# Changing a minibinder against an SRPBCC family protein

The target is an SRPBCC family protein from the Terrabacteria group.

Target sequence: MDIASTTSIARPAAEVFAFVADVRNDPKWHTDILEATLTDDRPVGAGSTFAIKFKPFMGQSEGTTTVASYEPPHRVVMTGRMGKMAPTITLTVEPEGAGSRFTRRVEMHAPGLLRIMAPFMGGWMRKHNAGFLVNLKQVLESRGD

Starting binder: SDPAEDKRTVNEMIVFLERVIAEEPDPEPEMKKKAERLLSIILRLKDKGLTTKGVLDIIAELD

Predicted structure:
Amino acid sequence: MDIASTTSIARPAAEVFAFVADVRNDPKWHTDILEATLTDDRPVGAGSTFAIKFKPFMGQSEGTTTVASYEPPHRVVMTGRMGKMAPTITLTVEPEGAGSRFTRRVEMHAPGLLRIMAPFMGGWMRKHNAGFLVNLKQVLESRGD
Amino acid sequence: SDPAEDKRTVNEMIVFLERVIAEEPDPEPEMKKKAERLLSIILRLKDKGLTTKGVLDIIAELD
Repeated sequence: MDIASTTSIARPAAEVFAFVADVRNDPKWHTDILEATLTDDRPVGAGSTFAIKFKPFMGQSEGTTTVASYEPPHRVVMTGRMGKMAPTITLTVEPEGAGSRFTRRVEMHAPGLLRIMAPFMGGWMRKHNAGFLVNLKQVLESRGD
Repeated sequence: SDPAEDKRTVNEMIVFLERVIAEEPDPEPEMKKKAERLLSIILRLKDKGLTTKGVLDIIAELD
């Protein structure tokens, strides 16, 4: 399963990147994430791991996200663990005029029965994930100038 | 979600599962059992507001 969503955000790329790359901010815009805590005291970077609480999904409500690669202010790759599921999340921020174009890509190998049913889930997942970006845009653009 | 879109998608899942169960050899024998169980549950719930997310939750229970 491979779902990508994109939006324009009327904020500088470095500001957008700093916000989204810090997974502790996710509850402010990702409506399924309830809580995210950084598991050590180091600045966010490659190897950073976040403990995540999220709305119940596929029998799970807790997991982790680990930063796999960290390339500010443009790109961060993270890997999640949620039961047997291990999504790869890629966040990309590109300058676009005075603002930015933000892209969020979620890749996941579906196990077992979910693997054969995946084509039917793609539309719902795409709409659901696009909603997170609408929230993100609103949060970042409402921070004032 | 759109209830009409969910109902259409659920109906497509039913047709697909019926084909998988009847036609293709499954390299995983347990996969066929899971598909049959999923189909049985979907058929019981299809007229009771079953959503795409609801099907995802059922799949996780069976996997």

None of these binders was made or tested, so every structure and binding effect described here is a prediction.

## E12A

The starting binder was the first template, the design to beat. Its E12, in helix 1, rested against target F120. Here's what E12A did to predicted affinity: it left it about the same. The binder adopted a different pose, with A12 beside target M58, so the tie said little about the original contact. The template stayed as it was.

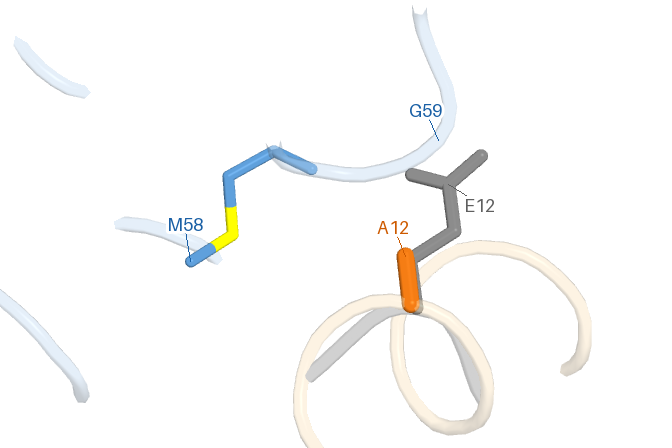
E12A near target M58 and G59, with the old binder laid onto the new pose, the old side chain in gray, the new one in orange and target residues in blue. The close-ups each come from a single predicted structure, whose polar contacts are dashed; a bond that most other predictions lack is treated as absent in the text.

## D63M

The binder's last residue, D63, touched target G112 and L113 and hydrogen-bonded to the backbone of L113 and L114. Bearing D63M, the binder was predicted to bind less strongly, and its position became uncertain. Methionine cannot match a carboxylate at accepting hydrogen bonds from backbone NH groups, which probably explains the loss.

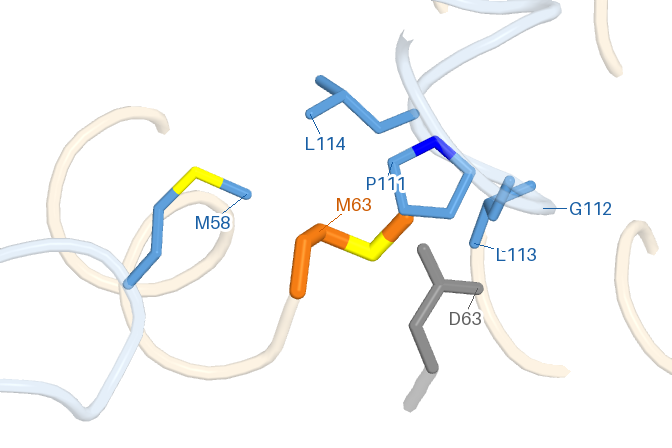
D63M laid onto the earlier pose, beside target M58 and P111 through L114.

## L62V

Binder L62, at the end of helix 3, leaned on target L113. L62V was evaluated for its effect on binding, and the predicted call was neutral. Valine still reached L113, suggesting that a smaller hydrophobic side chain was enough here. The template kept leucine.

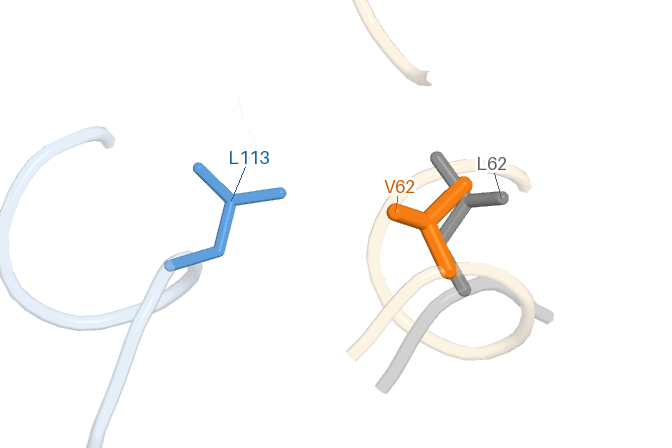
L62V next to target L113.

## L38V

In helix 2, binder L38 met target L113 and M117. The complex with the L38V variant was predicted to be less tight than the template's, and had no reliable pose. Valine is shorter and branches closer to the backbone, so it may have fitted poorly into a space suited to leucine.

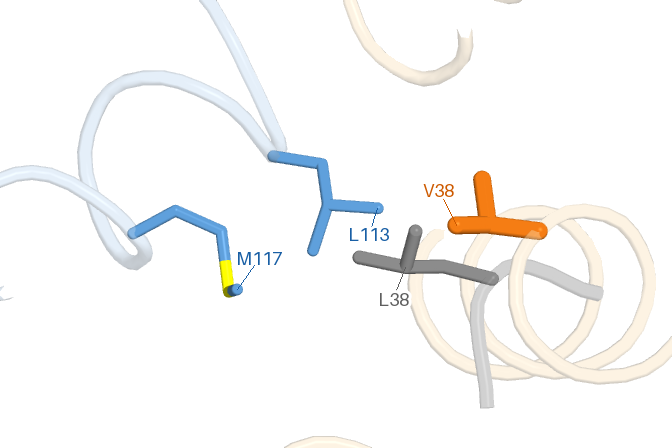
L38V with target L113 and M117.

## D63Q

This candidate put glutamine in place of the binder aspartate that bonded to the backbone of target L113 and L114. D63Q weakened predicted binding and left the placement in doubt. Glutamine can form hydrogen bonds, but like methionine it is longer than aspartate and uncharged. The site seemed to favor a short, negative group.

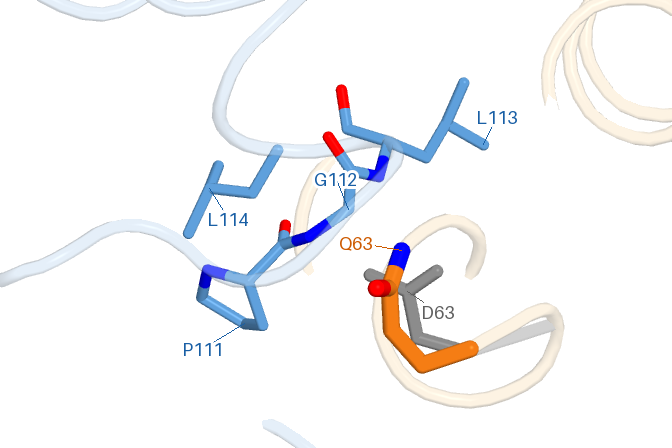
D63Q beside target P111, G112, L113 and L114.

## M31L

Binder M31, in helix 2, lay against target G112, L113 and I116. So here's the deal with the M31L variant: it was predicted to bind better, and it became the template. Leucine touched the same residues, so the contacts alone did not explain the gain. It has fewer rotatable bonds than methionine and may have filled the space at a lower cost in flexibility.

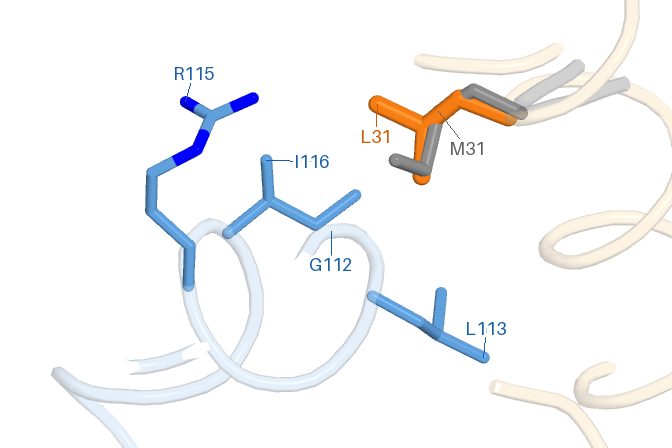
M31L among target G112, L113, R115 and I116.

## L38M

This change gave methionine to binder position 38, where leucine contacted target L113 and M117. L38M sharply lowered predicted affinity, and no dependable pose emerged. With both shorter valine and unbranched methionine losing ground, leucine's particular shape appeared to matter more than hydrophobicity alone.

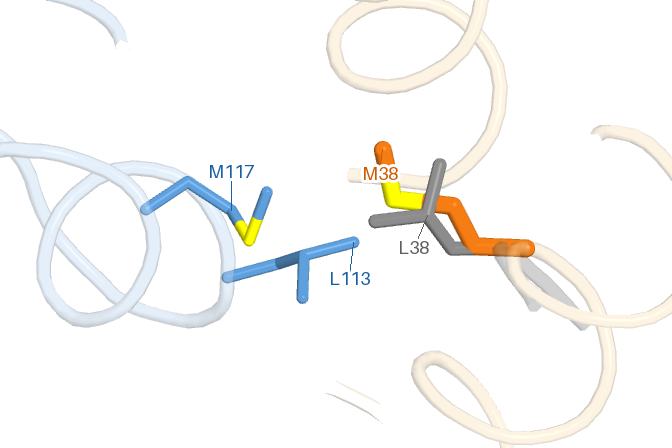
L38M alongside target L113 and M117.

## E12L

Binder E12, which lay against target F120, became leucine. With this change, the binder was expected to hold the target less strongly, and its pose was uncertain. Leucine beside an aromatic ring sounds reasonable, and since alanine had tied, a simple need for charge would not account for the result. The contacts offered no clear explanation.

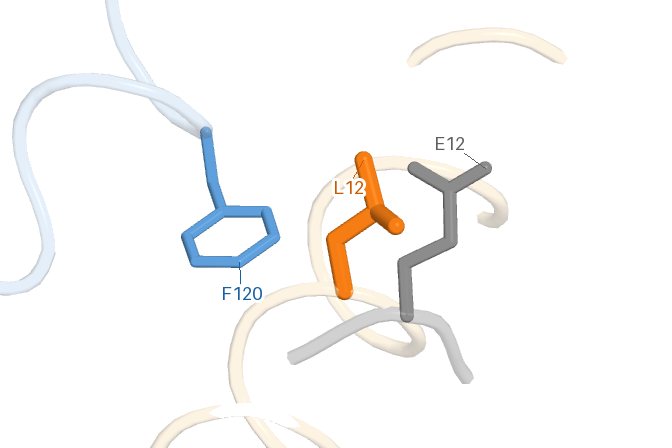
E12L laid onto the earlier pose, near target F120.

## L31F

The template's L31 sat against target G112, L113 and I116. The predicted verdict on L31F was unfavorable, with no convincing placement of the binder. A rigid ring was probably too bulky for a spot that had accommodated methionine and preferred leucine.

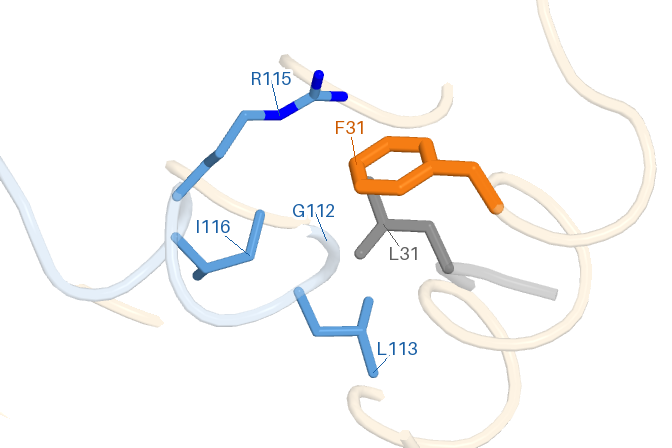
L31F with target G112, L113, R115 and I116.

## F16M

In helix 1, binder F16 spread across target I116, M117 and F120. The modelled F16M complex was less tight than the template's, and its arrangement was unclear. Methionine kept the position hydrophobic but gave up the flat ring, which likely matched this patch better.

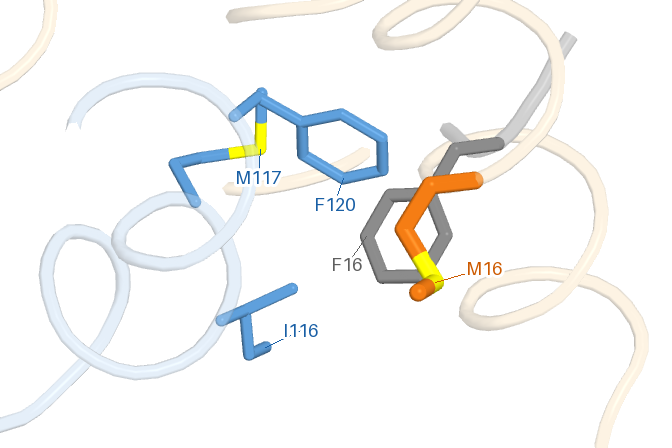
F16M facing target I116, M117 and F120.

## E28G

In the template, binder loop residue E28 formed a salt bridge with target R115. E28G left predicted binding roughly as it was, and was not adopted. Glycine made no lasting contact with the target. The bridge apparently contributed little, as is common when charged partners are exposed to water.

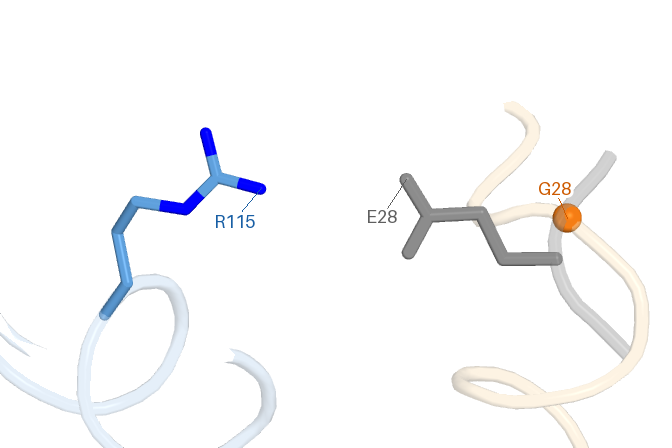
E28G near target R115.

## L62F

Here phenylalanine replaced binder L62, the neighbor of target L113. This variant was predicted to bind far worse, and it lacked a trustworthy pose. Given that valine had been tolerated, the likely problem was too little room for a ring.

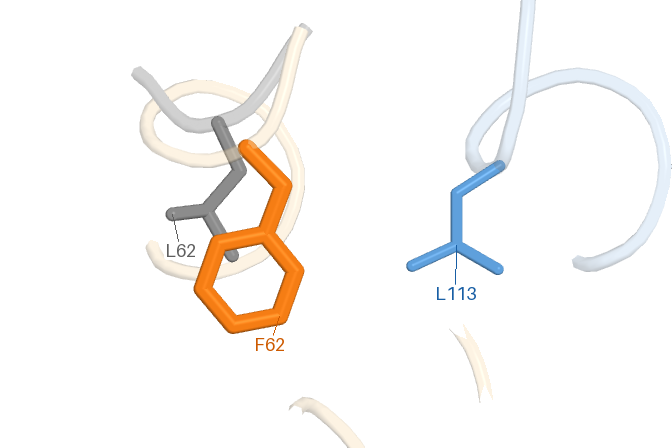
L62F beside target L113.

## I59W

Binder I59, in helix 3, nestled against target L113, L114 and M117. Introducing tryptophan cut predicted affinity steeply, and the binder could not be placed with confidence. Isoleucine was already closely surrounded, so the much larger indole probably crowded the two surfaces apart.

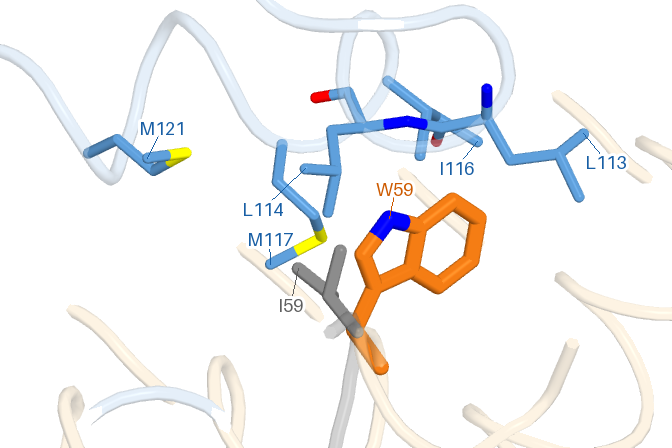
I59W among target L113, L114, I116, M117 and M121.

## D57I

Binder D57, also in helix 3, hydrogen-bonded to the backbone of target M58. Carrying D57I, the binder was predicted to bind about as strongly as before, so the template kept aspartate. Isoleucine found no consistent partner on the target, and the salt bridge between binder E5 and target K127 also disappeared. Neither polar link seemed essential.

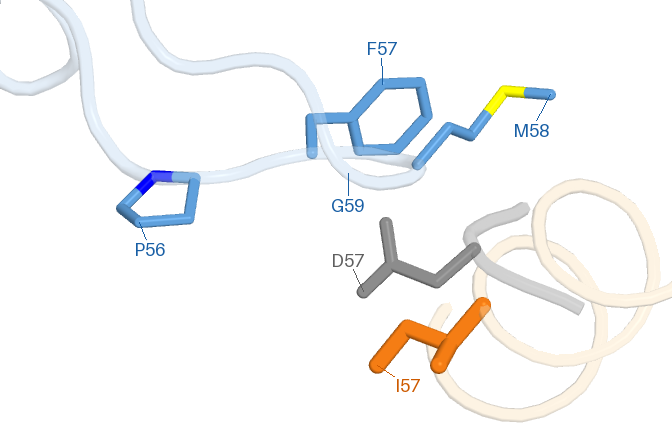
D57I beside target P56, F57, M58 and G59.

## F16Y

This change added a hydroxyl to binder F16, the ring covering target I116, M117 and F120. The predicted effect on binding was strongly favorable, and F16Y joined M31L in the template.

Tyrosine kept those contacts and added a hydrogen bond to the backbone of target I116. Elsewhere, binder M13 and V55 lost touch with target M121, and binder E28 lost its bridge to target R115. Gaining a hydrogen bond while preserving the ring's fit probably outweighed these losses.

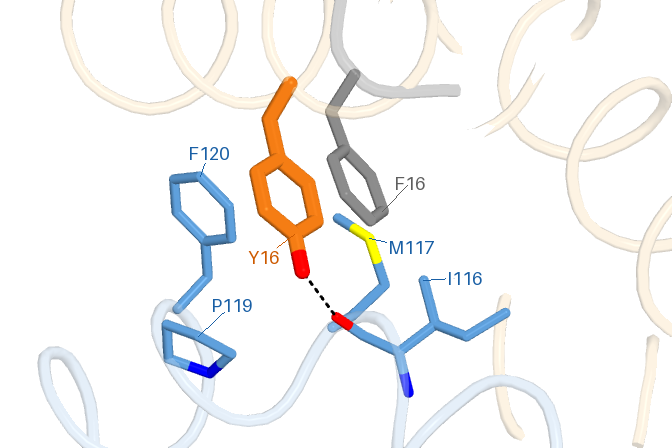
F16Y with target I116, M117, P119 and F120.

## Y16W

Binder Y16, with its bond to the target I116 backbone and its contacts with I116, M117 and F120, was swapped for tryptophan. The resulting complex was computed to be far less tight than the template's.

W16 still bonded to that backbone and touched F120, but no longer packed against I116 or M117. Binder M13 picked up target M121 and binder V20 reached target I116, while binder D63 lost its bond to target L114. The hydrogen bond at position 16 thus seemed to pay off only with a ring that fitted.

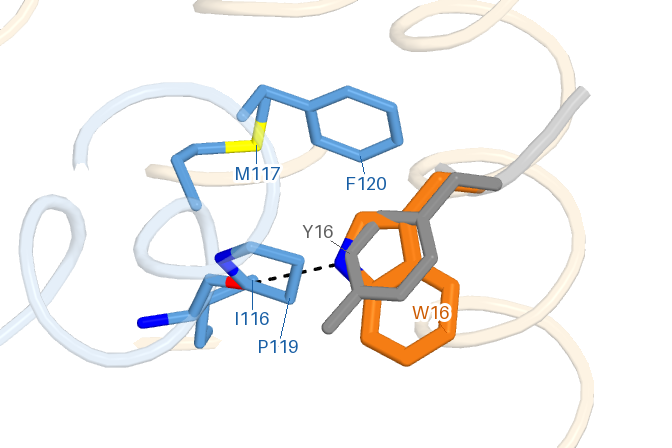
Y16W against target I116, M117, P119 and F120.

## L56I

In helix 3, binder L56 contacted target F57, M58, M121 and W124. L56I greatly weakened predicted binding. Isoleucine kept the other contacts but lost M58, and binder D57 lost its bond to that residue's backbone. Since removing that bond had been tolerated earlier, the likelier cause was a poor fit from branching so near the binder's backbone.

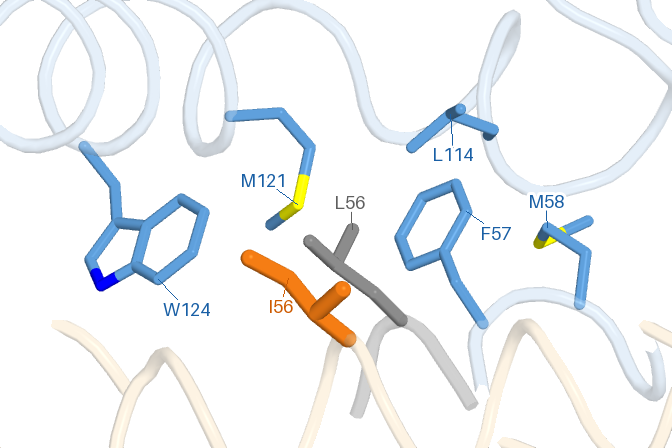
L56I among target F57, M58, L114, M121 and W124.

## L56F

The same binder leucine, set against target F57, M58, M121 and W124, now became phenylalanine. This variant was predicted to bind better and took over as the template. The ring retained target M58, M121 and W124 and traded F57 for F120. This broad, partly aromatic patch seemed to reward a side chain that reached farther out, which would also fit isoleucine's poor showing.

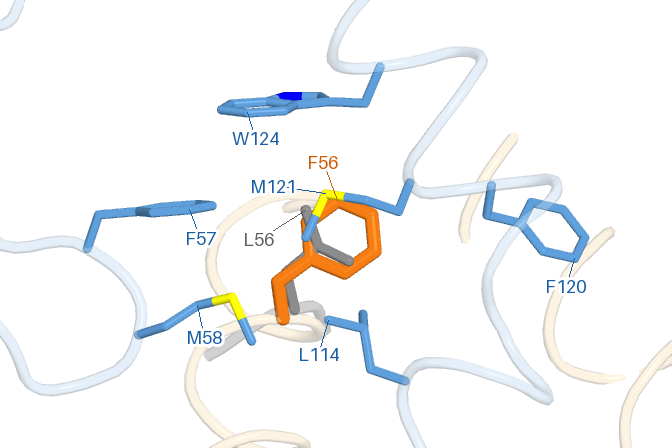
L56F among target F57, M58, L114, F120, M121 and W124.

## M13F

Binder M13, in helix 1, touched target M117 and F120. M13F brought a large drop in predicted affinity and was not kept. F13 touched the same residues and binder V20 gained target I116, but binder F56 lost its contact with target F120. The new ring may have competed with F56 for space around F120.

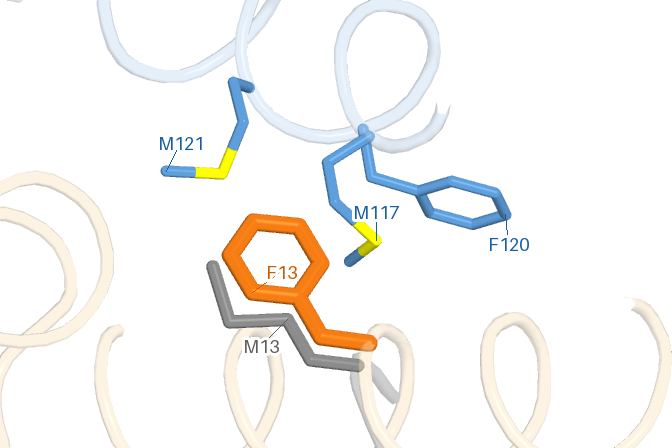
M13F near target M117, F120 and M121.

## The resulting binder

The best design carried F16Y/M31L/L56F. It was predicted to bind far better than the starting binder, with a confidently modelled interface.

Final sequence: SDPAEDKRTVNEMIVYLERVIAEEPDPEPELKKKAERLLSIILRLKDKGLTTKGVFDIIAELD

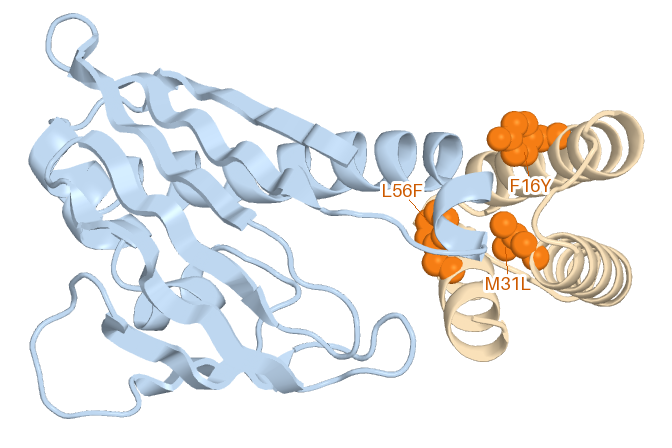
The whole final complex, with the target in pale blue, the binder in pale orange and the side chains that differ from the start as orange spheres.

## What this target wants from a binder

The predictions favor closely fitted hydrophobic side chains along the target's helical surface from L113 to W124. Aromatic rings suited two binder positions: tyrosine at 16, covering target I116, M117 and F120 while bonding to the I116 backbone, and phenylalanine at 56, against target M58, F120, M121 and W124. Methionine or tryptophan at 16 and isoleucine at 56 are best avoided.

Around target L113 and M117, the predictions favor aliphatic binder residues: leucine at 31 and 38, isoleucine at 59, leucine or valine at 62, and methionine at 13. Rings tried at 13, 31, 59 and 62 all lowered predicted binding, as did valine or methionine at 38.

Among the binder's polar residues, the predictions favor keeping D63 against the backbone of target L113 and L114. Binder E28 and D57 appeared replaceable, while position 12 tolerated alanine, in a different pose, but not leucine.